# Shaping a minibinder for a cyanobacterial HNH domain protein

How can one small protein cover oily side chains while accommodating the charges around them? The target, an HNH nuclease domain-containing protein from Cyanobacteriota, offers a leucine-rich helical surface edged with glutamates, and a second patch where hydrophobic residues sit among acids and lysines.

Target sequence: METNSADNLARLYGELFVLLQQEEKLRQETERKLEKAKAVIDPRKQFNNWLKTNSGQTWKRKQFELQGSMCAACKTSLRFEDAVVHHVLPLKDFGSAANKPENFKLLHPGCNLAIGTKIVDF

The binder has 91 residues and three helices.

Starting sequence: SEIERGMRLVRIGVRRLRGRPGTAELLAAIIHQIAKVVRAHAARAAREGDHDMRLLRFLVRILRLYRRWLEADEGEQRRIVEEIYRAVMNF

Predicted structure:
């Protein structure tokens, strides 16, 4: 019983270690290619730049209408001019993968601050 | 805890995978969170001497599925994403 559990534990960690090394190697190769392309784009800057474009503003108005002119957090009235874009999956954890419109919600500035670092799925 | 936060992020992430463009980039980011959970659990286990076998088996399953996903064609990739979704949501 105990020996069998120890063998299973060692095998699980061994397999995890191999799988993690493989994932890390792929991640490092991807980062090297990005640096080689000279396009090391800060995900925050990428998002800010996109939001300024016609495409970003068109998305924001469409999202505002989808939310019924309301904050996604408190579900009360929101002025378009006041709406801030919140990343549900945080940029710090997901990088550029978080910069997909499906991951964005419009909130009051105060509601956005109140969420802070919490992980809330609306 | 770091483990709980990581697992919450994984759960939210897999809900975003289904039927969406950009699946490859999002999946890779989810796997990175899985890797963080593995390291967080290993560190806690080293300090406390307690290993969560259910969590470890789950983490191995997800990583094996990702390995298969990397080598699969588009049709099989969609099936694997469904398997990952179900595994995460049933955990």

All structures and outcomes here are computed predictions, with no laboratory measurement behind them. Each round mutates the parent, the best binder so far, and is judged against it.

## Round 1: Arg16→Glu and Leu63→Arg

What happens when Arg16 in helix 1, salt-bridged to target Asp121, becomes glutamate, and Leu63 in helix 3, resting on target Leu19, becomes arginine?

Predicted binding is weaker, and the binder cannot be placed reliably. An acid facing an acid, or a charge against leucine, could be responsible.

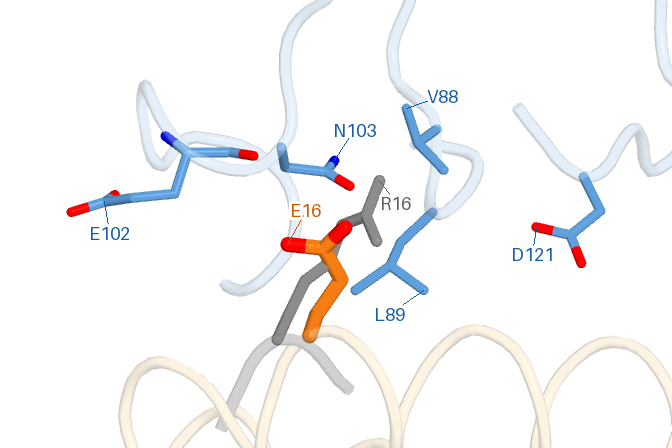
Arg16→Glu near target Asp121, with the old side chain gray, the new one orange and target residues blue. Throughout, dashed lines are the polar contacts of just the one model drawn; the text counts only contacts that most of the models share.

## Round 2: Leu9→Phe and Val60→Tyr

Binder Leu9 in helix 1 touches target Pro90, Asp93, Phe94 and Ile119, while binder Val60 in helix 3 meets target Leu12, Glu15 and Leu16. How do aromatic replacements fare?

They bring a large predicted loss and leave the docking uncertain. Either ring may be too bulky for its site.

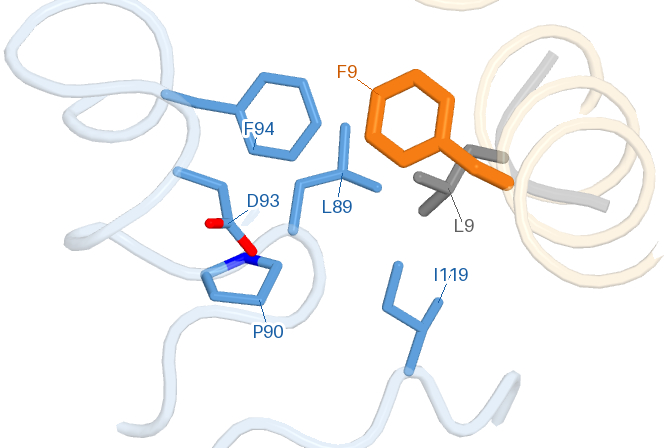
Leu9→Phe among target Pro90, Asp93, Phe94 and Ile119.

## Round 3: Arg16→Gln and Arg67→Gln

What if glutamine replaces both Arg16, paired with target Asp121, and helix 3's Arg67, hydrogen-bonded to target Gln22?

Predicted binding is much stronger, and this design becomes the parent. Gln16 lies against target Leu89 and hydrogen-bonds to target Asn103, while Gln67 settles on target Leu19. Binder Arg20 also gains a salt bridge to target Glu102. Neutral amides may suit these partly hydrophobic surroundings, though neither mutation can be credited alone.

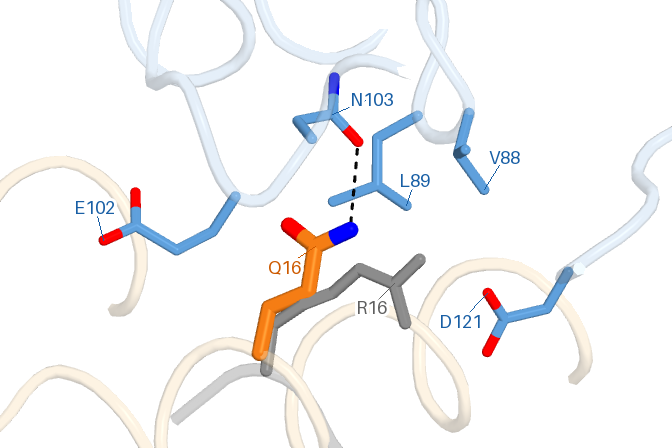
Arg16→Gln beside target Leu89, Asn103 and Asp121.

## Round 4: Ala28→Arg and Met53→Glu

Ala28 in helix 2 has no lasting target contact, and Met53 in helix 3 leans on target Leu9 and Leu12. What does charging both positions do?

The pair is expected to hurt binding. Arg28 finds no steady partner, and Glu53 meets the same leucines, which probably favor methionine over a carboxylate.

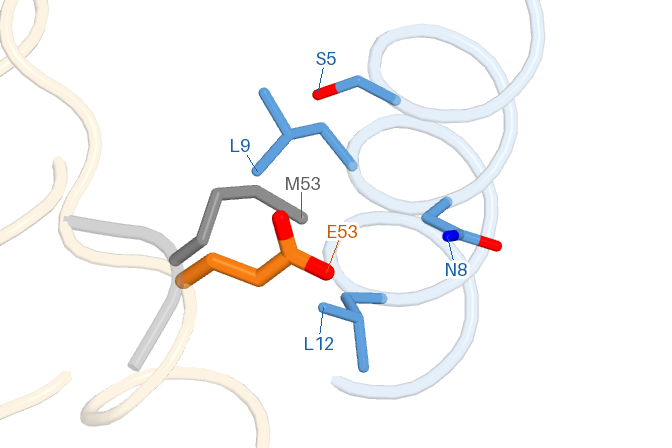
Met53→Glu with target Ser5, Asn8, Leu9 and Leu12.

## Round 5: Thr23→Asp and Ala28→Arg

Neither loop residue Thr23 nor Ala28 consistently reaches the target. Do aspartate and arginine there make a difference?

Predicted binding is about the same, so the parent stays. Asp23 only grazes target Lys100, and Arg28 target Glu23. The charges are complementary, but presumably meet too loosely to matter here.

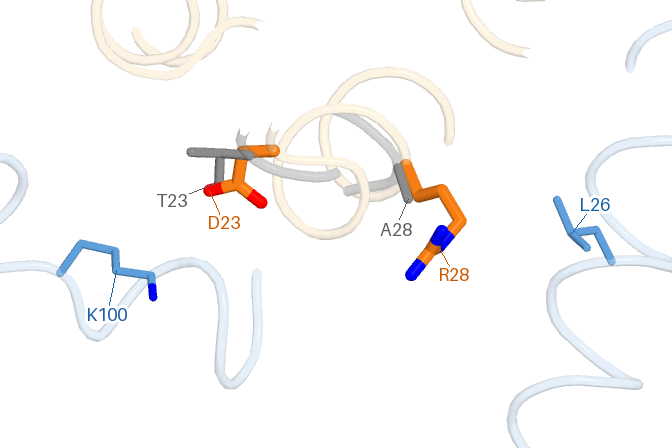
Thr23→Asp and Ala28→Arg with target Leu26 and Lys100.

## Round 6: Met53→Glu

How does glutamate fare alone in place of Met53, the neighbor of target Leu9 and Leu12?

It is predicted to impair binding. Glu53 keeps both contacts, and binder Leu56 adds packing against target Leu12 and Leu16. The likely cost is shielding a charge from water beside leucines, which could also account for round 4.

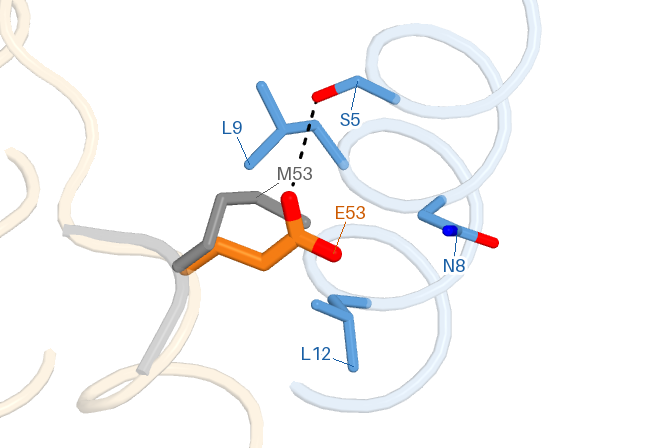
Met53→Glu beside target Leu9 and Leu12.

## Round 7: Gln16→Arg and Ala40→Arg

Gln16 engages target Leu89 and Asn103, whereas Ala40 in helix 2 has no regular partner. What follows if both become arginine?

A large predicted loss follows. Arg16 regains its salt bridge to target Asp121, but loses the hydrogen bond to target Asn103 and approaches the target's positive Lys105. Arg40 stays unengaged. This suggests that position 16 prefers glutamine, although the second mutation may contribute.

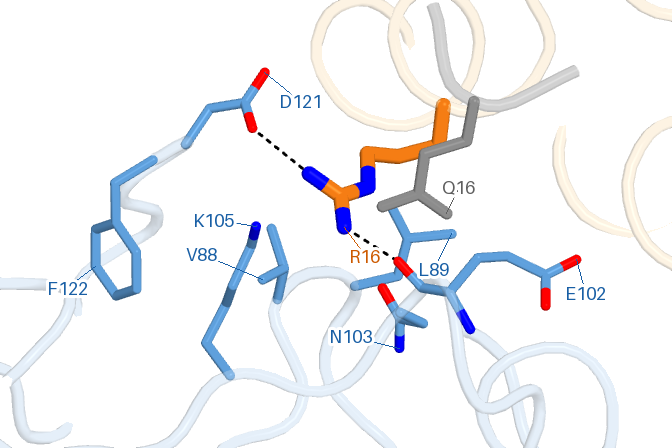
Gln16→Arg among target Leu89, Asn103, Lys105 and Asp121.

## Round 8: Thr23→Asp

What does aspartate do by itself at Thr23, which lacks a stable target contact?

The prediction hardly moves, and the mutation is set aside. Asp23 brushes target Lys100. Binder Leu63 gains contact with target Leu20, while binder Glu25 loses a hydrogen bond to target Ala97's backbone, shifts that may cancel.

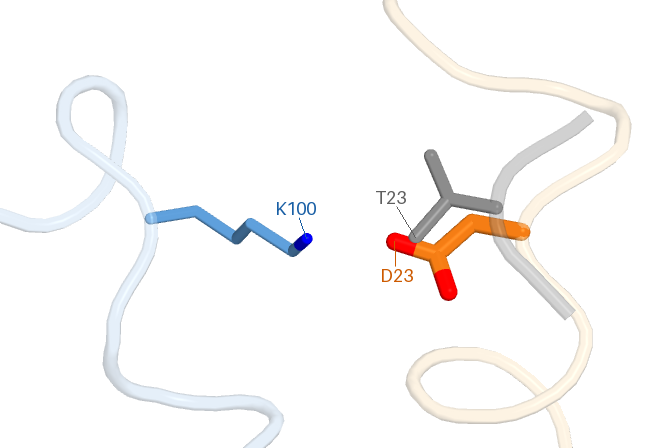
Thr23→Asp near target Lys100.

## Round 9: Arg5→Glu

Arg5 in helix 1 forms a salt bridge with target Asp93 and lies against target Ile119. What if its charge is reversed?

Predicted binding is far weaker, with no dependable arrangement of the complex. Attraction to target Asp93 has probably turned into repulsion.

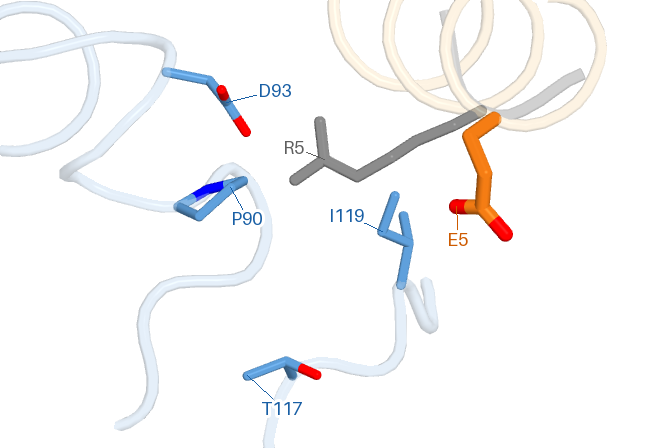
Arg5→Glu with target Asp93 and Ile119.

## Round 10: Tyr66→Leu

Tyr66 in helix 3 rests on target Leu26. How does leucine compare?

It is expected to hurt binding badly. Leu66 loses that contact and only skims target Glu23, and the salt bridge from binder Arg20 to target Glu102 disappears. Leucine seems to lack the ring's reach.

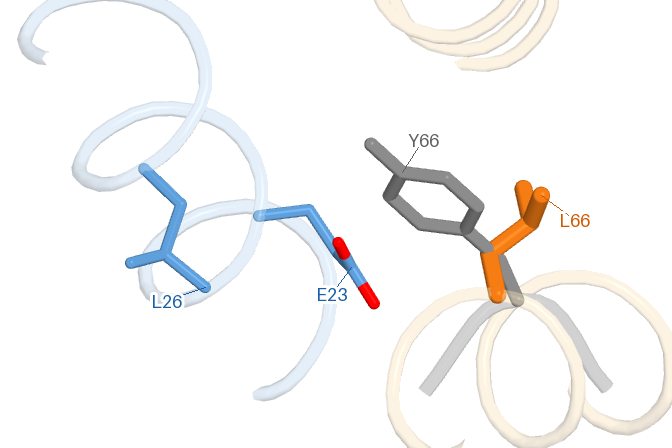
Tyr66→Leu beside target Glu23 and Leu26.

## Round 11: Arg5→Tyr

What happens when tyrosine takes Arg5's place against target Asp93 and Ile119?

The result is a predicted loss. Tyr5 touches both residues and hydrogen-bonds to target Lys92 and Asp93, but these bonds apparently cannot replace a salt bridge.

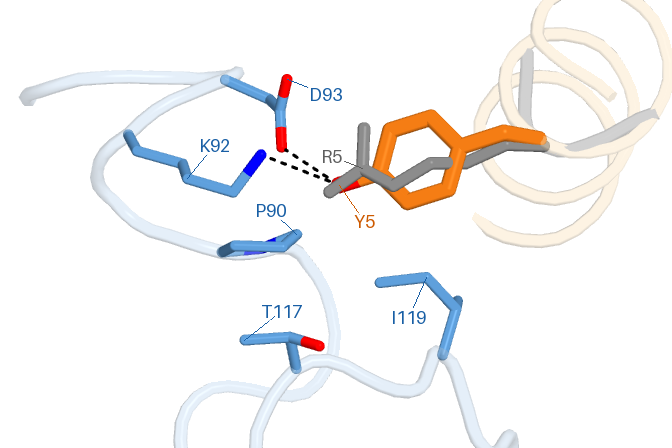
Arg5→Tyr among target Lys92, Asp93 and Ile119.

## Round 12: Thr23→Asp and Met53→Glu

Thr23 has no steady partner, and Met53 sits on target Leu9 and Leu12. What if both become acidic together?

The combination is predicted to improve binding, and both mutations enter the parent. Asp23 lightly touches target Lys100, and Glu53 stays on its leucines. Binder Leu56 gains target Leu12 and Leu16, and binder Leu63 gains target Leu20.

Separately, Asp23 is neutral and Glu53 unfavorable, yet those variants show the same added packing between them. The contacts therefore do not explain the joint gain.

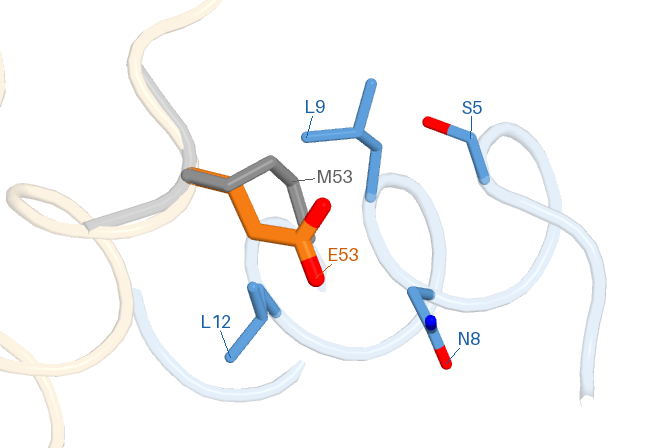
Met53→Glu near target Asn8, Leu9 and Leu12.

## Round 13: Ala28→Arg

Ala28 still makes no consistent target contact. How does arginine behave in this parent?

Predicted binding is essentially unchanged, so alanine stays. Arg28 makes only glancing contact with target Thr30, suggesting a position at the fringe of the interface.

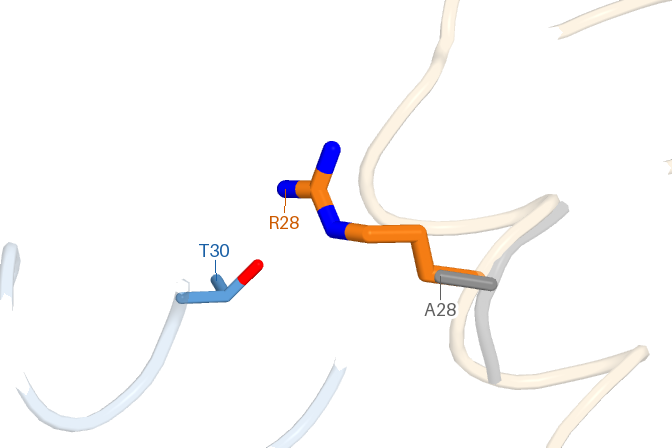
Ala28→Arg near target Thr30.

## Round 14: Arg5→Gly

What comes of removing the Arg5 side chain, which engages target Asp93 and Ile119?

Predicted binding falls sharply. Gly5 scarcely reaches target Ile119, and a new salt bridge from binder Lys36 to target Asp93 does not compensate. Glycine may also loosen the helix, but the lost positive charge is common to every replacement tried here.

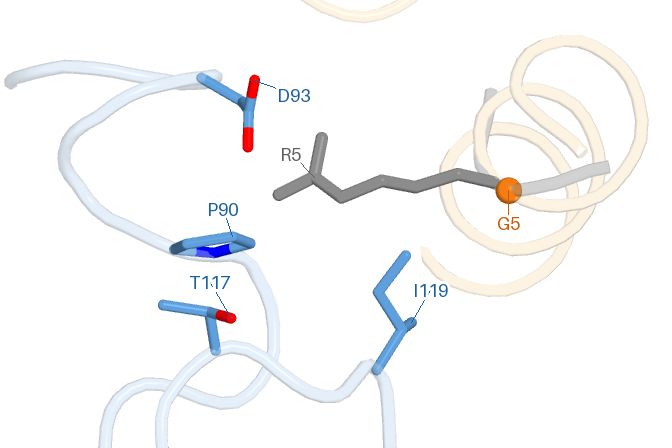
Arg5→Gly with target Asp93 and Ile119.

## Round 15: Leu9→Ala and Leu70→Val

Binder Leu9 contacts target Asp93, Phe94 and Ile119, and binder Leu70 in helix 3 contacts target Leu26. What does shortening both do?

It is predicted to impair binding. Ala9 no longer reaches target Asp93 but keeps its other partners, and Val70 still meets target Leu26. Looser packing at either site is a plausible cause.

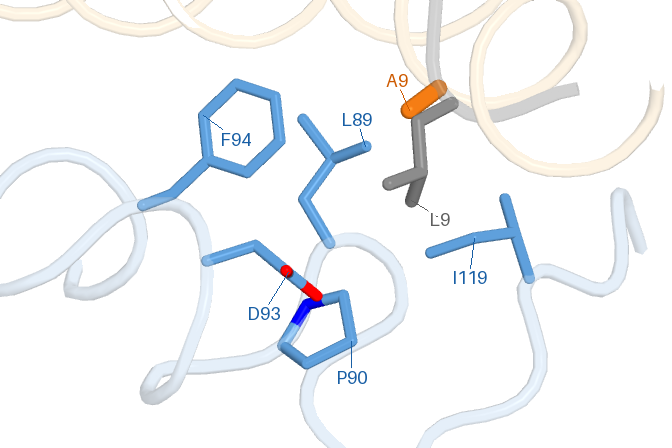
Leu9→Ala among target Asp93, Phe94 and Ile119.

## Round 16: Ile12→Lys

Ile12 in helix 1 nestles against target Val88, Leu89 and Asp121. How does lysine fare in this mixed setting?

The predicted loss is large. Lys12 forms a salt bridge with target Asp121 and a hydrogen bond to target Val120's backbone, but leaves target Val88 and Leu89. Binder Arg20 also loses its bridge to target Glu102. The hydrophobic fit appears to be worth more than the new polar bonds.

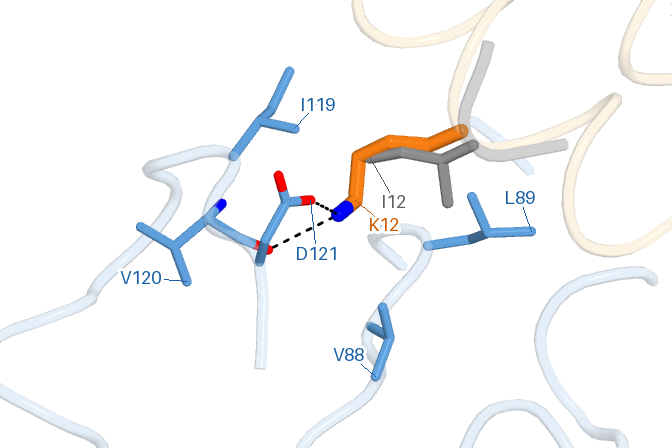
Ile12→Lys with target Val88, Leu89, Val120 and Asp121.

## Round 17: Val60→Leu

In this parent, Val60 touches target Glu15 and Leu16. What does an extra carbon do?

It yields a predicted gain and is carried forward. Leu60 keeps both partners and reaches target Leu12. In the binder's helix 2, Ala35 and Arg39 now meet target Leu20, and Ala42 meets target Phe17. Leucine probably fills the space along the target helix more snugly.

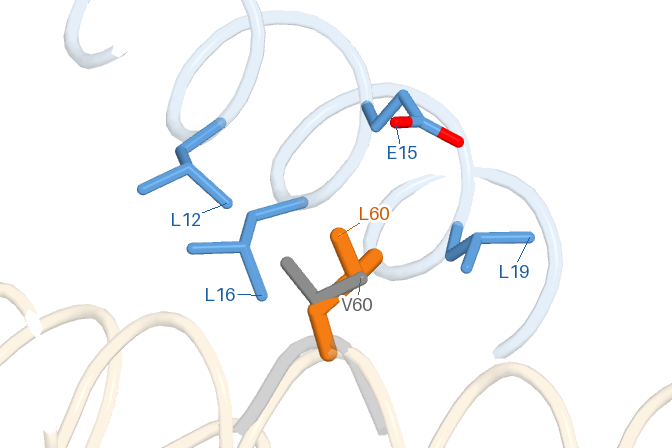
Val60→Leu against target Leu12, Glu15, Leu16 and Leu19.

## Round 18: Arg20→Gly and Ala35→Arg

Loop residue Arg20 touches target Lys100 and pairs with target Glu102, while Ala35 in helix 2 sits against target Leu20. What if they become glycine and arginine?

Predicted binding is much weaker. Gly20 loses hold of the target. Arg35 forms salt bridges with target Glu23 and Glu24, but binder Arg39 and Ala42 lose their recent packing. The missing loop contacts, crowding by Arg35, or both may be responsible.

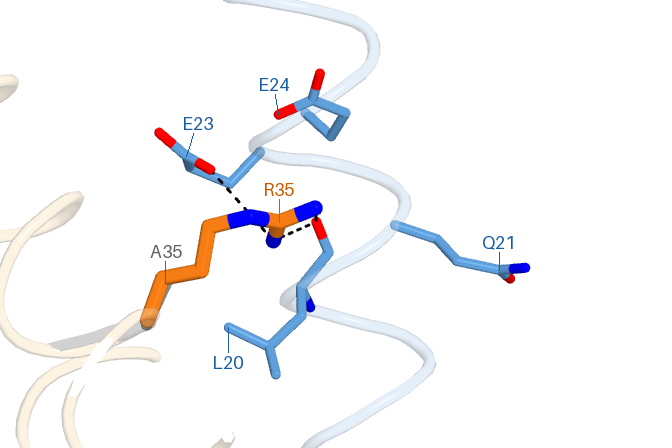
Ala35→Arg beside target Leu20, Glu23 and Glu24.

## What this target wants

The best design is that of round 17, carrying Arg16→Gln, Thr23→Asp, Met53→Glu, Val60→Leu and Arg67→Gln. Its interface is confidently modelled, and its predicted binding is far stronger than the starting design's.

Final sequence: SEIERGMRLVRIGVRQLRGRPGDAELLAAIIHQIAKVVRAHAARAAREGDHDERLLRFLLRILRLYQRWLEADEGEQRRIVEEIYRAVMNF

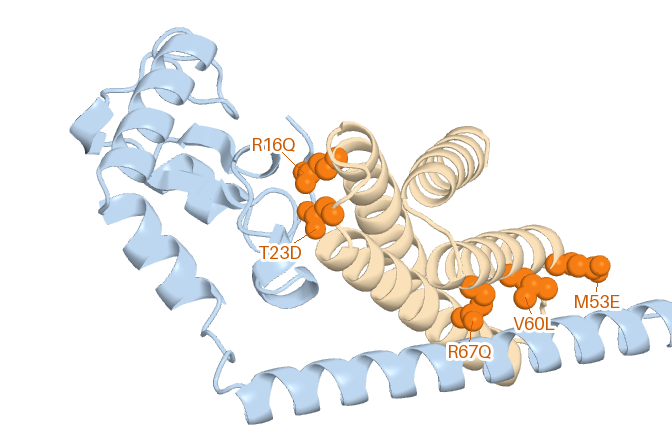
The final complex, with the target pale blue, the binder pale orange and side chains that differ from the start as orange spheres.

On the mixed patch, the predictions favor arginine at binder position 5 facing target Asp93, and hydrophobic isoleucine at 12 against target Val88 and Leu89. Paired mutations give less direct support to leucine at 9, glutamine at 16 for target Asn103, and arginine at 20 for target Glu102.

Along the leucine-rich surface, they favor leucine at binder position 60 over target Leu12 and Leu16, and tyrosine at 66 reaching target Leu26, with binder Leu63, Gln67 and Leu70 completing the packing. Binder Asp23 and Glu53 are expected to help only together, and position 28 tolerates alanine or arginine.

The predictions discourage removing the positive charge at 5, shortening 66, or placing aromatic rings at both 9 and 60. They also caution against judging a design by its new salt bridges: variants that gain them at 12, 16 or 35 give up other contacts and fare much worse.